The target is a response regulator transcription factor from Burkholderiales, possibly just one domain of it.

Target sequence: MHTVKTVFIAEDEPLARELLRDAIYAHAGLRLVGEAADGAAALARIDALCPDVVFLDIQMPELTGLEVLKRLRCRPAIVFTTAYDQYAVTAFELHAVDYLLKPFTRARFDAAVARLLETGAAPGAAQGAVQGAAQGAAHGAAPLEALERAVRRAPAPLERILVRDRGRIFPLALHEIEYLKADAKYTAISARGQTFLVRIGISELEAQLDPARFIRIHRSTLVNLDFVESMKADEQSQLLIRMRDGSVLAASREASKVLREMAL

Starting nanobody, numbered sequentially along the chain like the target: QVQLVESGGGLVQAGGSLRLSCAASGSFISVAATGWYRQAPGKQRELVAAINRWGDIKYADSVKGRFTISRDNAKNTVYLQMNSLKPGDTAVYYCNLRAFRYRRVGKYWGQGTQVTVSS

Co-folded model of the target and the binder:
Amino acid sequence: MHTVKTVFIAEDEPLARELLRDAIYAHAGLRLVGEAADGAAALARIDALCPDVVFLDIQMPELTGLEVLKRLRCRPAIVFTTAYDQYAVTAFELHAVDYLLKPFTRARFDAAVARLLETGAAPGAAQGAVQGAAQGAAHGAAPLEALERAVRRAPAPLERILVRDRGRIFPLALHEIEYLKADAKYTAISARGQTFLVRIGISELEAQLDPARFIRIHRSTLVNLDFVESMKADEQSQLLIRMRDGSVLAASREASKVLREMAL
Amino acid sequence: QVQLVESGGGLVQAGGSLRLSCAASGSFISVAATGWYRQAPGKQRELVAAINRWGDIKYADSVKGRFTISRDNAKNTVYLQMNSLKPGDTAVYYCNLRAFRYRRVGKYWGQGTQVTVSS
């Protein structure tokens, strides 16, 4: 017999929050009571709500998931979420109920929840281990310190965006992006022989992309120079850019001048 | 900030060979146009060889068939293999790098390496 568990989401990535929200709403044993997009808001709201379960992203702005866990006064059961698989072993050593690699399937989410409900989850076990280790207790100190170093010393930031295709959400690496075109409130991303729509403005995406690889060729178009096959000037000295997928994109006069500085 | 370090210059007899190397800070060679220029005493700096990010290559007429430009993206390095060297190839050789930076092109130069070809 299972009672309904109250659940909180601490996750900074909008599509990852949407994945969790949808999975929780579809599960009769769970009731979502709140969410936060950063560690400081998560800490404050979790302590105010005292949920039974927290889905806790390891890497968040303001406070990491571990820093939140160290400071919590409530004792929820913890399921960690992350974009990186190297944290899984250490997360289990910290007595988390489970560990979800993003993006996760509904089946993987349901398995984590089944483990949570079947065992009658030991509330606060992860919080107690982390707080004990932070206070210098011998149990848990080495795994916690190793995970904190890994999170703080992580290699280059995750360079991917979550995209949706036919109801599935998956990570698209930024280096796979061939070109981007503004499309009203969306940006159309060409990659993997497909087009993906994201609700992120093209200027916002430009700010997150490597400026040595991506160039704004038109107010509405960004091109990954790694996927350019050739460029040809037209009669008006504007460049026509042939992409490896066969598309031909016209550069503005300003972008054409900049691109010609790289020609031999 | 991109820093360029040339190496491989020196004294060589006519008909000999040298290989110049230009290592760039960061991972800029794969995304840049790079090249070698040279300047002899009393003369203006001239292009010797260049390669752009798309692999197009250009040589000065005076070095075609004798010099080969190449790059190693993993080592972030561009090379100039100089064969059949002549006394007229004597000059300071400079590495040049151009890369896109926020809708414009940044241009960077090394400090140069001396090549001297004796008779």

Nothing here is measured: every structure and every effect on binding is a model's prediction.

## Position 58

What does K58R do to a CDR2 lysine that rests against the target's last residue, L264? It is predicted to be tolerated, with no real gain, so the starting design remains the baseline. Arginine keeps the contact, probably because both side chains offer a long aliphatic stem.

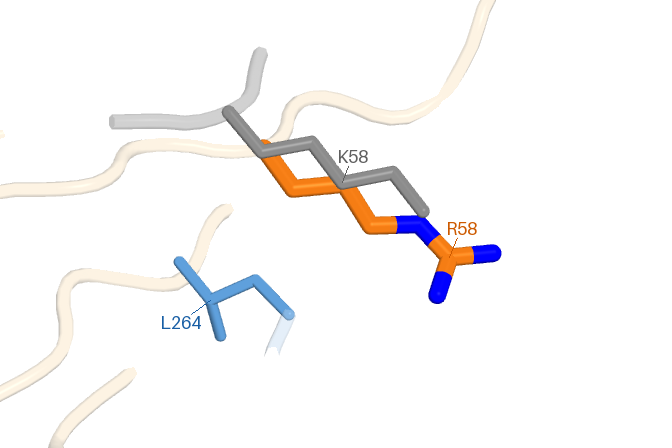
K58R beside target L264, with the old side chain gray, the new one orange and target residues blue. Each close-up shows one of several predicted models, with close polar atoms joined by dashes; the text follows the consensus of the predictions, so the two can differ.

## Position 31

How does V31T fare in CDR1, where valine lies against target loop residues A212 and R213? It ranks higher and becomes the baseline. Threonine touches the same residues, so the contacts do not explain the gain, though a hydroxyl may suit this partly polar spot.

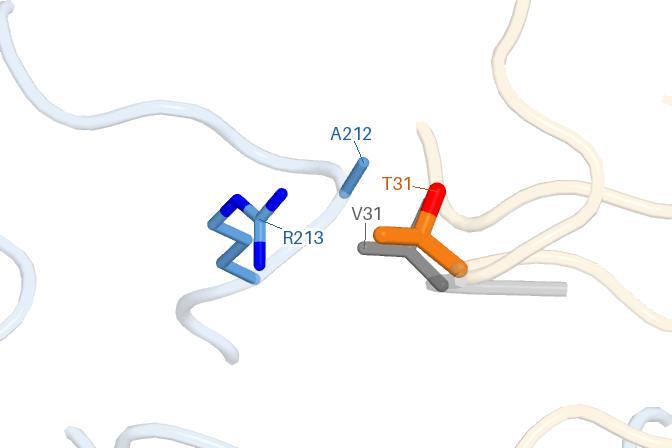
V31T with target A212 and R213.

## Position 52

What follows from N52V, which replaces a CDR2 asparagine touching target L264? Computed binding goes down, and the replacement is dropped. The model cannot place this design reliably. Asparagine's polar amide may help shape CDR2 in a way branched valine cannot.

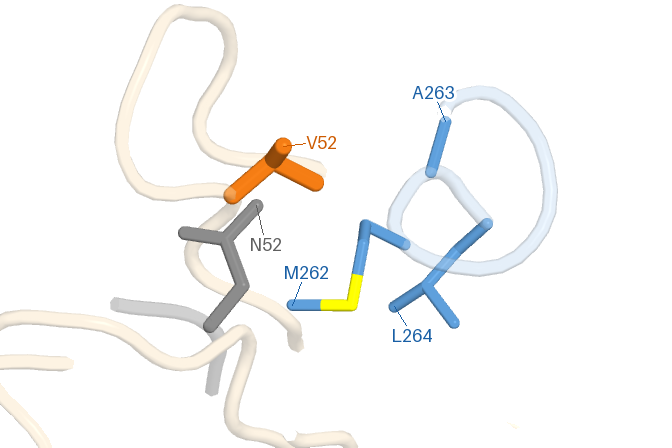
N52V near target M262, A263 and L264.

## Position 105

What about V105H in CDR3, where valine sits against target helix residues E261 and M262? The design ranks lower and is set aside. Histidine hydrogen-bonds to E261 but leaves M262, and the binder's F100 loses target L225 and L259. The new bond apparently does not repay the lost nonpolar packing.

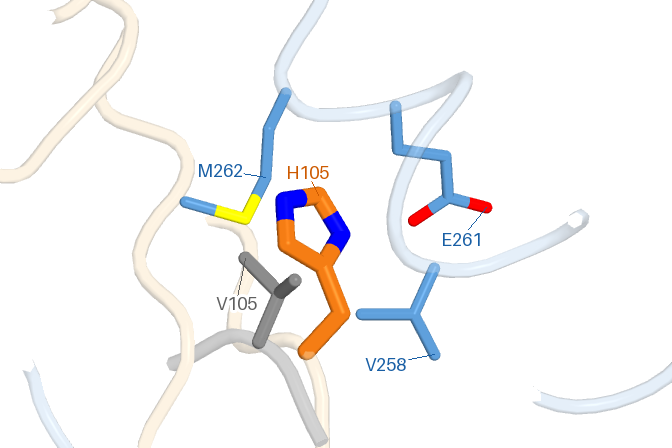
V105H with target V258, E261 and M262.

## Position 53

What happens with R53N? This CDR2 arginine forms a salt bridge with target D226, hydrogen-bonds to the backbone of A212 and leans on L225, though it lies near the like-charged R213.

The replacement is computed to be unfavorable and is not kept. Asparagine only grazes target L225 and M262, and is probably too short, as well as uncharged, to take over arginine's bonds.

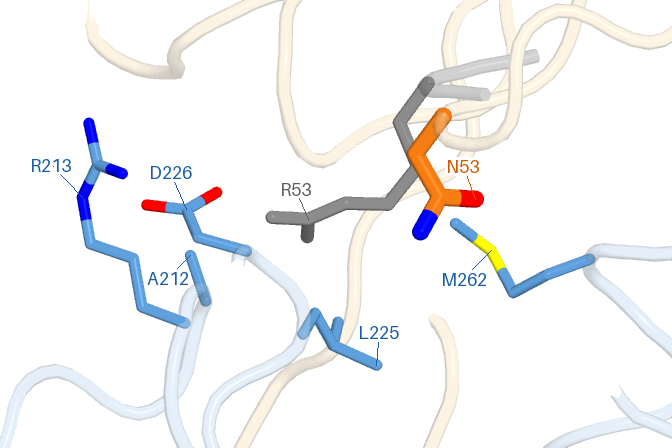
R53N among target A212, R213, L225, D226 and M262.

## Positions 56 and 98

How does D56G/R98Y compare with the baseline, in which CDR2's D56 touches target L264 and CDR3's R98 brushes E261 and M262? It is predicted to be severely damaging and is discarded. No reliable binding arrangement emerges. Glycine may loosen CDR2, or tyrosine may remove a useful charge near E261, but the effects cannot be separated.

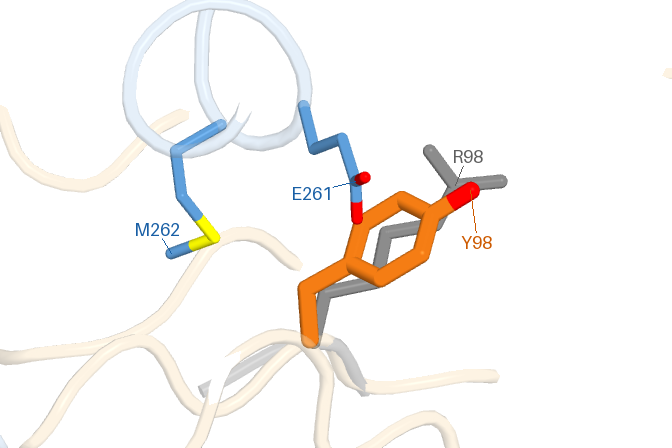
R98Y near target E261 and M262, with the variant overlaid on the earlier design's pose.

## Position 54

What is the effect of W54M, where CDR2's tryptophan lies against target M231 and M262? It is predicted to be tolerated, ranking about level, and the baseline keeps tryptophan. Methionine makes no lasting target contact, and the binder's A33 loses M262. The ring's packing therefore seems to contribute little here.

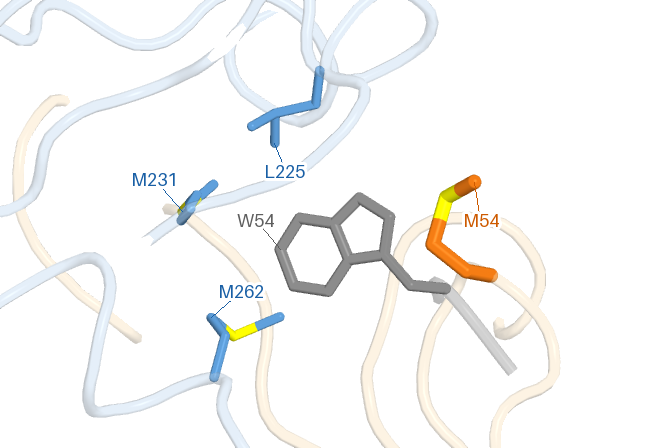
W54M with target L225, M231 and M262.

## Positions 56 and 98 again

What does D56L/R98P do, replacing the aspartate against target L264 and the arginine skimming E261 and M262? Computed binding goes down sharply, so the baseline stands. The model again finds no dependable placement. Proline could distort the base of CDR3, although both paired designs also remove the same charges, and neither isolates a cause.

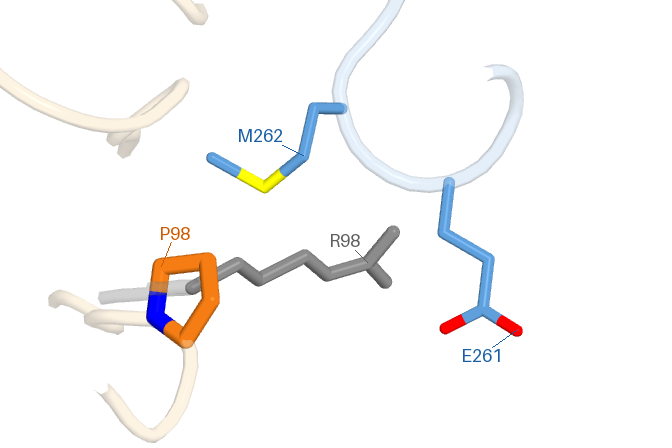
R98P near target E261 and M262, with the variant overlaid on the earlier design's pose.

## Position 101

Where does R101Y lead, given that this CDR3 arginine makes only glancing contact with target P211? It is predicted to be advantageous and joins V31T in the baseline. Tyrosine settles against P211, the binder's Y102 gains a backbone-to-backbone hydrogen bond with that proline, and F100 reaches target F214, though a few contacts elsewhere lapse. Aromatic rings pack well against proline, which may steady this stretch of CDR3.

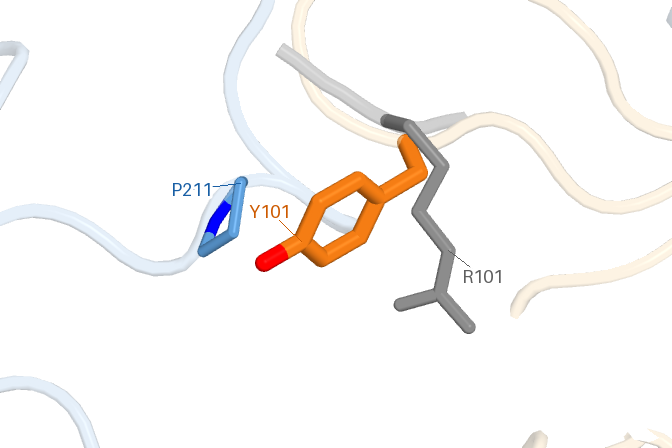
R101Y beside target P211.

## Position 53 again

How does R53V rank, replacing the arginine that engages target A212, L225 and D226? It ranks far lower and is not carried forward. Its position on the target is uncertain. As with asparagine, the likely cost is the loss of a long, charged side chain, and valine offers no side-chain hydrogen bonds at all.

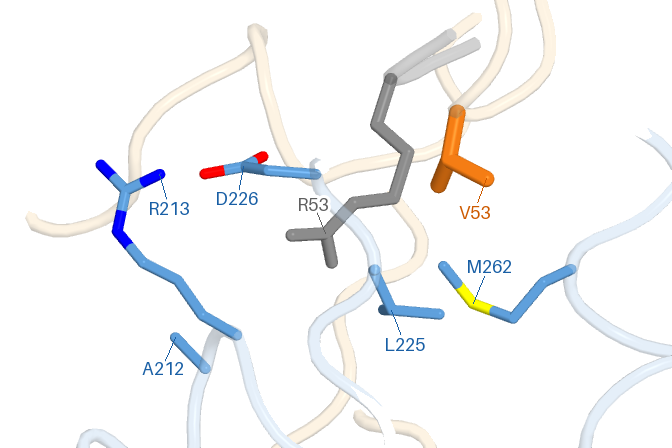
R53V among target A212, R213, L225, D226 and M262.

## Position 105 again

What comes of V105E at the valine touching target E261 and M262? It is computed to be strongly unfavorable, and valine stays. The model cannot settle on a complex. Like histidine, glutamate is probably a poor partner for M262, and it may also repel E261.

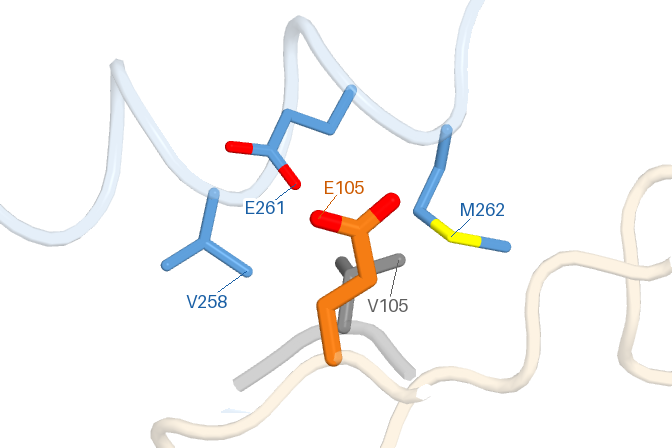
V105E near target V258, E261 and M262, with the variant overlaid on the earlier design's pose.

## Positions 53 and 99

What about R53I/A99E, which replaces the arginine paired with target D226 and a CDR3 alanine just reaching M262? Computed binding goes down steeply, leaving the baseline unchanged. There is no trustworthy placement. Losing arginine fits the earlier results, but glutamate beside a nonpolar methionine could add its own penalty.

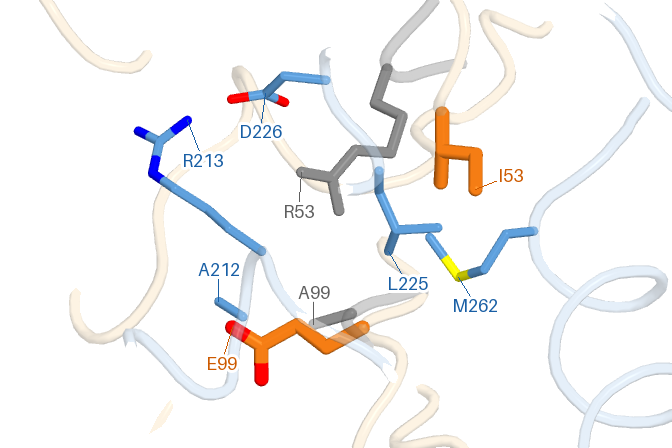
R53I/A99E near target A212, R213, L225, D226 and M262, with the variant overlaid on the earlier design's pose.

## Positions 53 and 102

What does R53P/Y102R bring? R53 bonds to target A212 and D226, while CDR3's Y102 touches target E206 and P211 and shares a backbone hydrogen bond with the latter.

The pair ranks lower and is left behind. Proline meets target M262 instead of arginine's partners, and the binder's W54 loses L225. R102 keeps the backbone bond but not tyrosine's packing. Either replacement could be responsible.

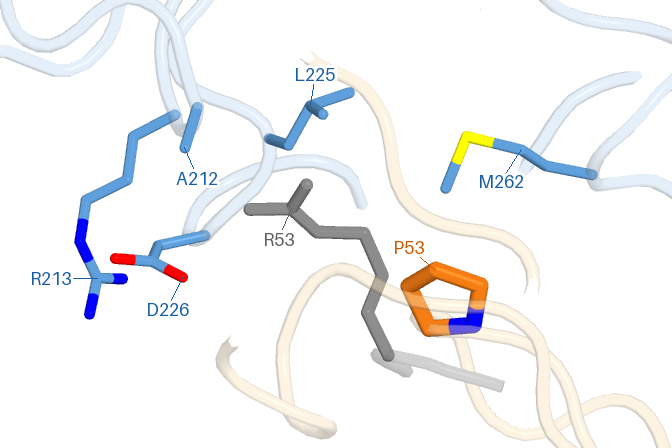
R53P among target A212, R213, L225, D226 and M262.

## Positions 98 and 100

How does R98K/F100L fare in CDR3? In this baseline R98 hydrogen-bonds to the backbone of target E261, and F100 spreads across target P211, A212, F214, I215, L225, V258 and M262.

The pair is predicted to be highly advantageous and becomes the baseline. K98 only skims E261 and M262, and L100 touches just I215 and M262. Further along, the binder's Y101 gains target P103, Y102 trades its backbone bond with P211 for a bond to the backbone of R106, and R103 gains I215 while losing its salt bridge with E206. Smaller side chains may let CDR3 reseat against more of the target, but neither replacement can be credited alone.

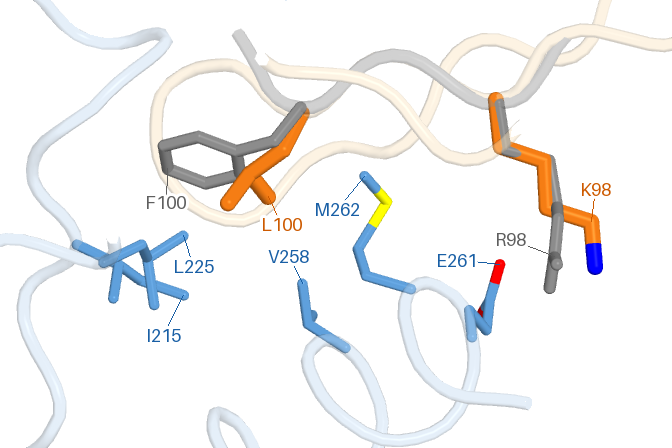
R98K/F100L with target I215, L225, V258, E261 and M262, with the old binder overlaid on the new pose.

## What the target wants

The best design carries V31T/R98K/F100L/R101Y and ranks far higher than the start, with a confidently modelled interface.

Its sequence: QVQLVESGGGLVQAGGSLRLSCAASGSFISTAATGWYRQAPGKQRELVAAINRWGDIKYADSVKGRFTISRDNAKNTVYLQMNSLKPGDTAVYYCNLKALYYRRVGKYWGQGTQVTVSS

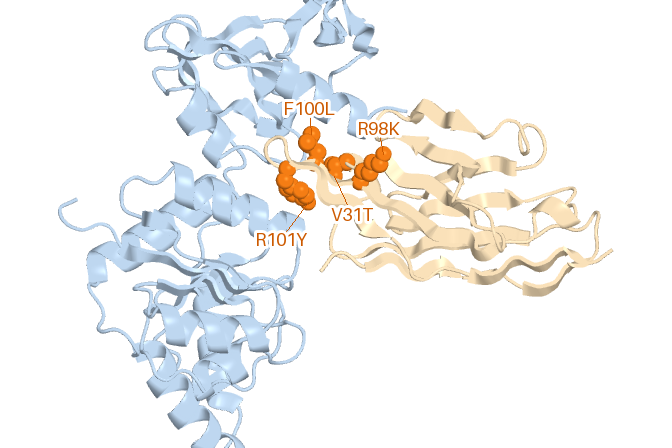
The final complex, with the target pale blue, the binder pale orange and side chains that differ from the start as orange spheres.

In CDR1 and CDR2, the predictions favor threonine at 31 against target A212 and R213, asparagine at 52 beside L264, and especially arginine at 53, reaching D226 and the A212 backbone. Binder positions 54 and 58 appear more forgiving.

In CDR3, they favor leucine at 100 against target I215 and M262, together with lysine at 98. Tyrosines at 101 and 102 cover target L19 and P211, and a small nonpolar residue suits 105, beside M262. The binder's R103, R104 and K107 form modelled salt bridges with target E254, D22 and E261 respectively, though their individual value is untested.

The predictions argue against short, uncharged side chains at binder position 53, valine at 52, histidine or glutamate at 105, and removing the charges at 56 and 98 together. They favor a loop that fits as a whole over any one residue's reach, since the large gain comes with position 100 touching less of the target.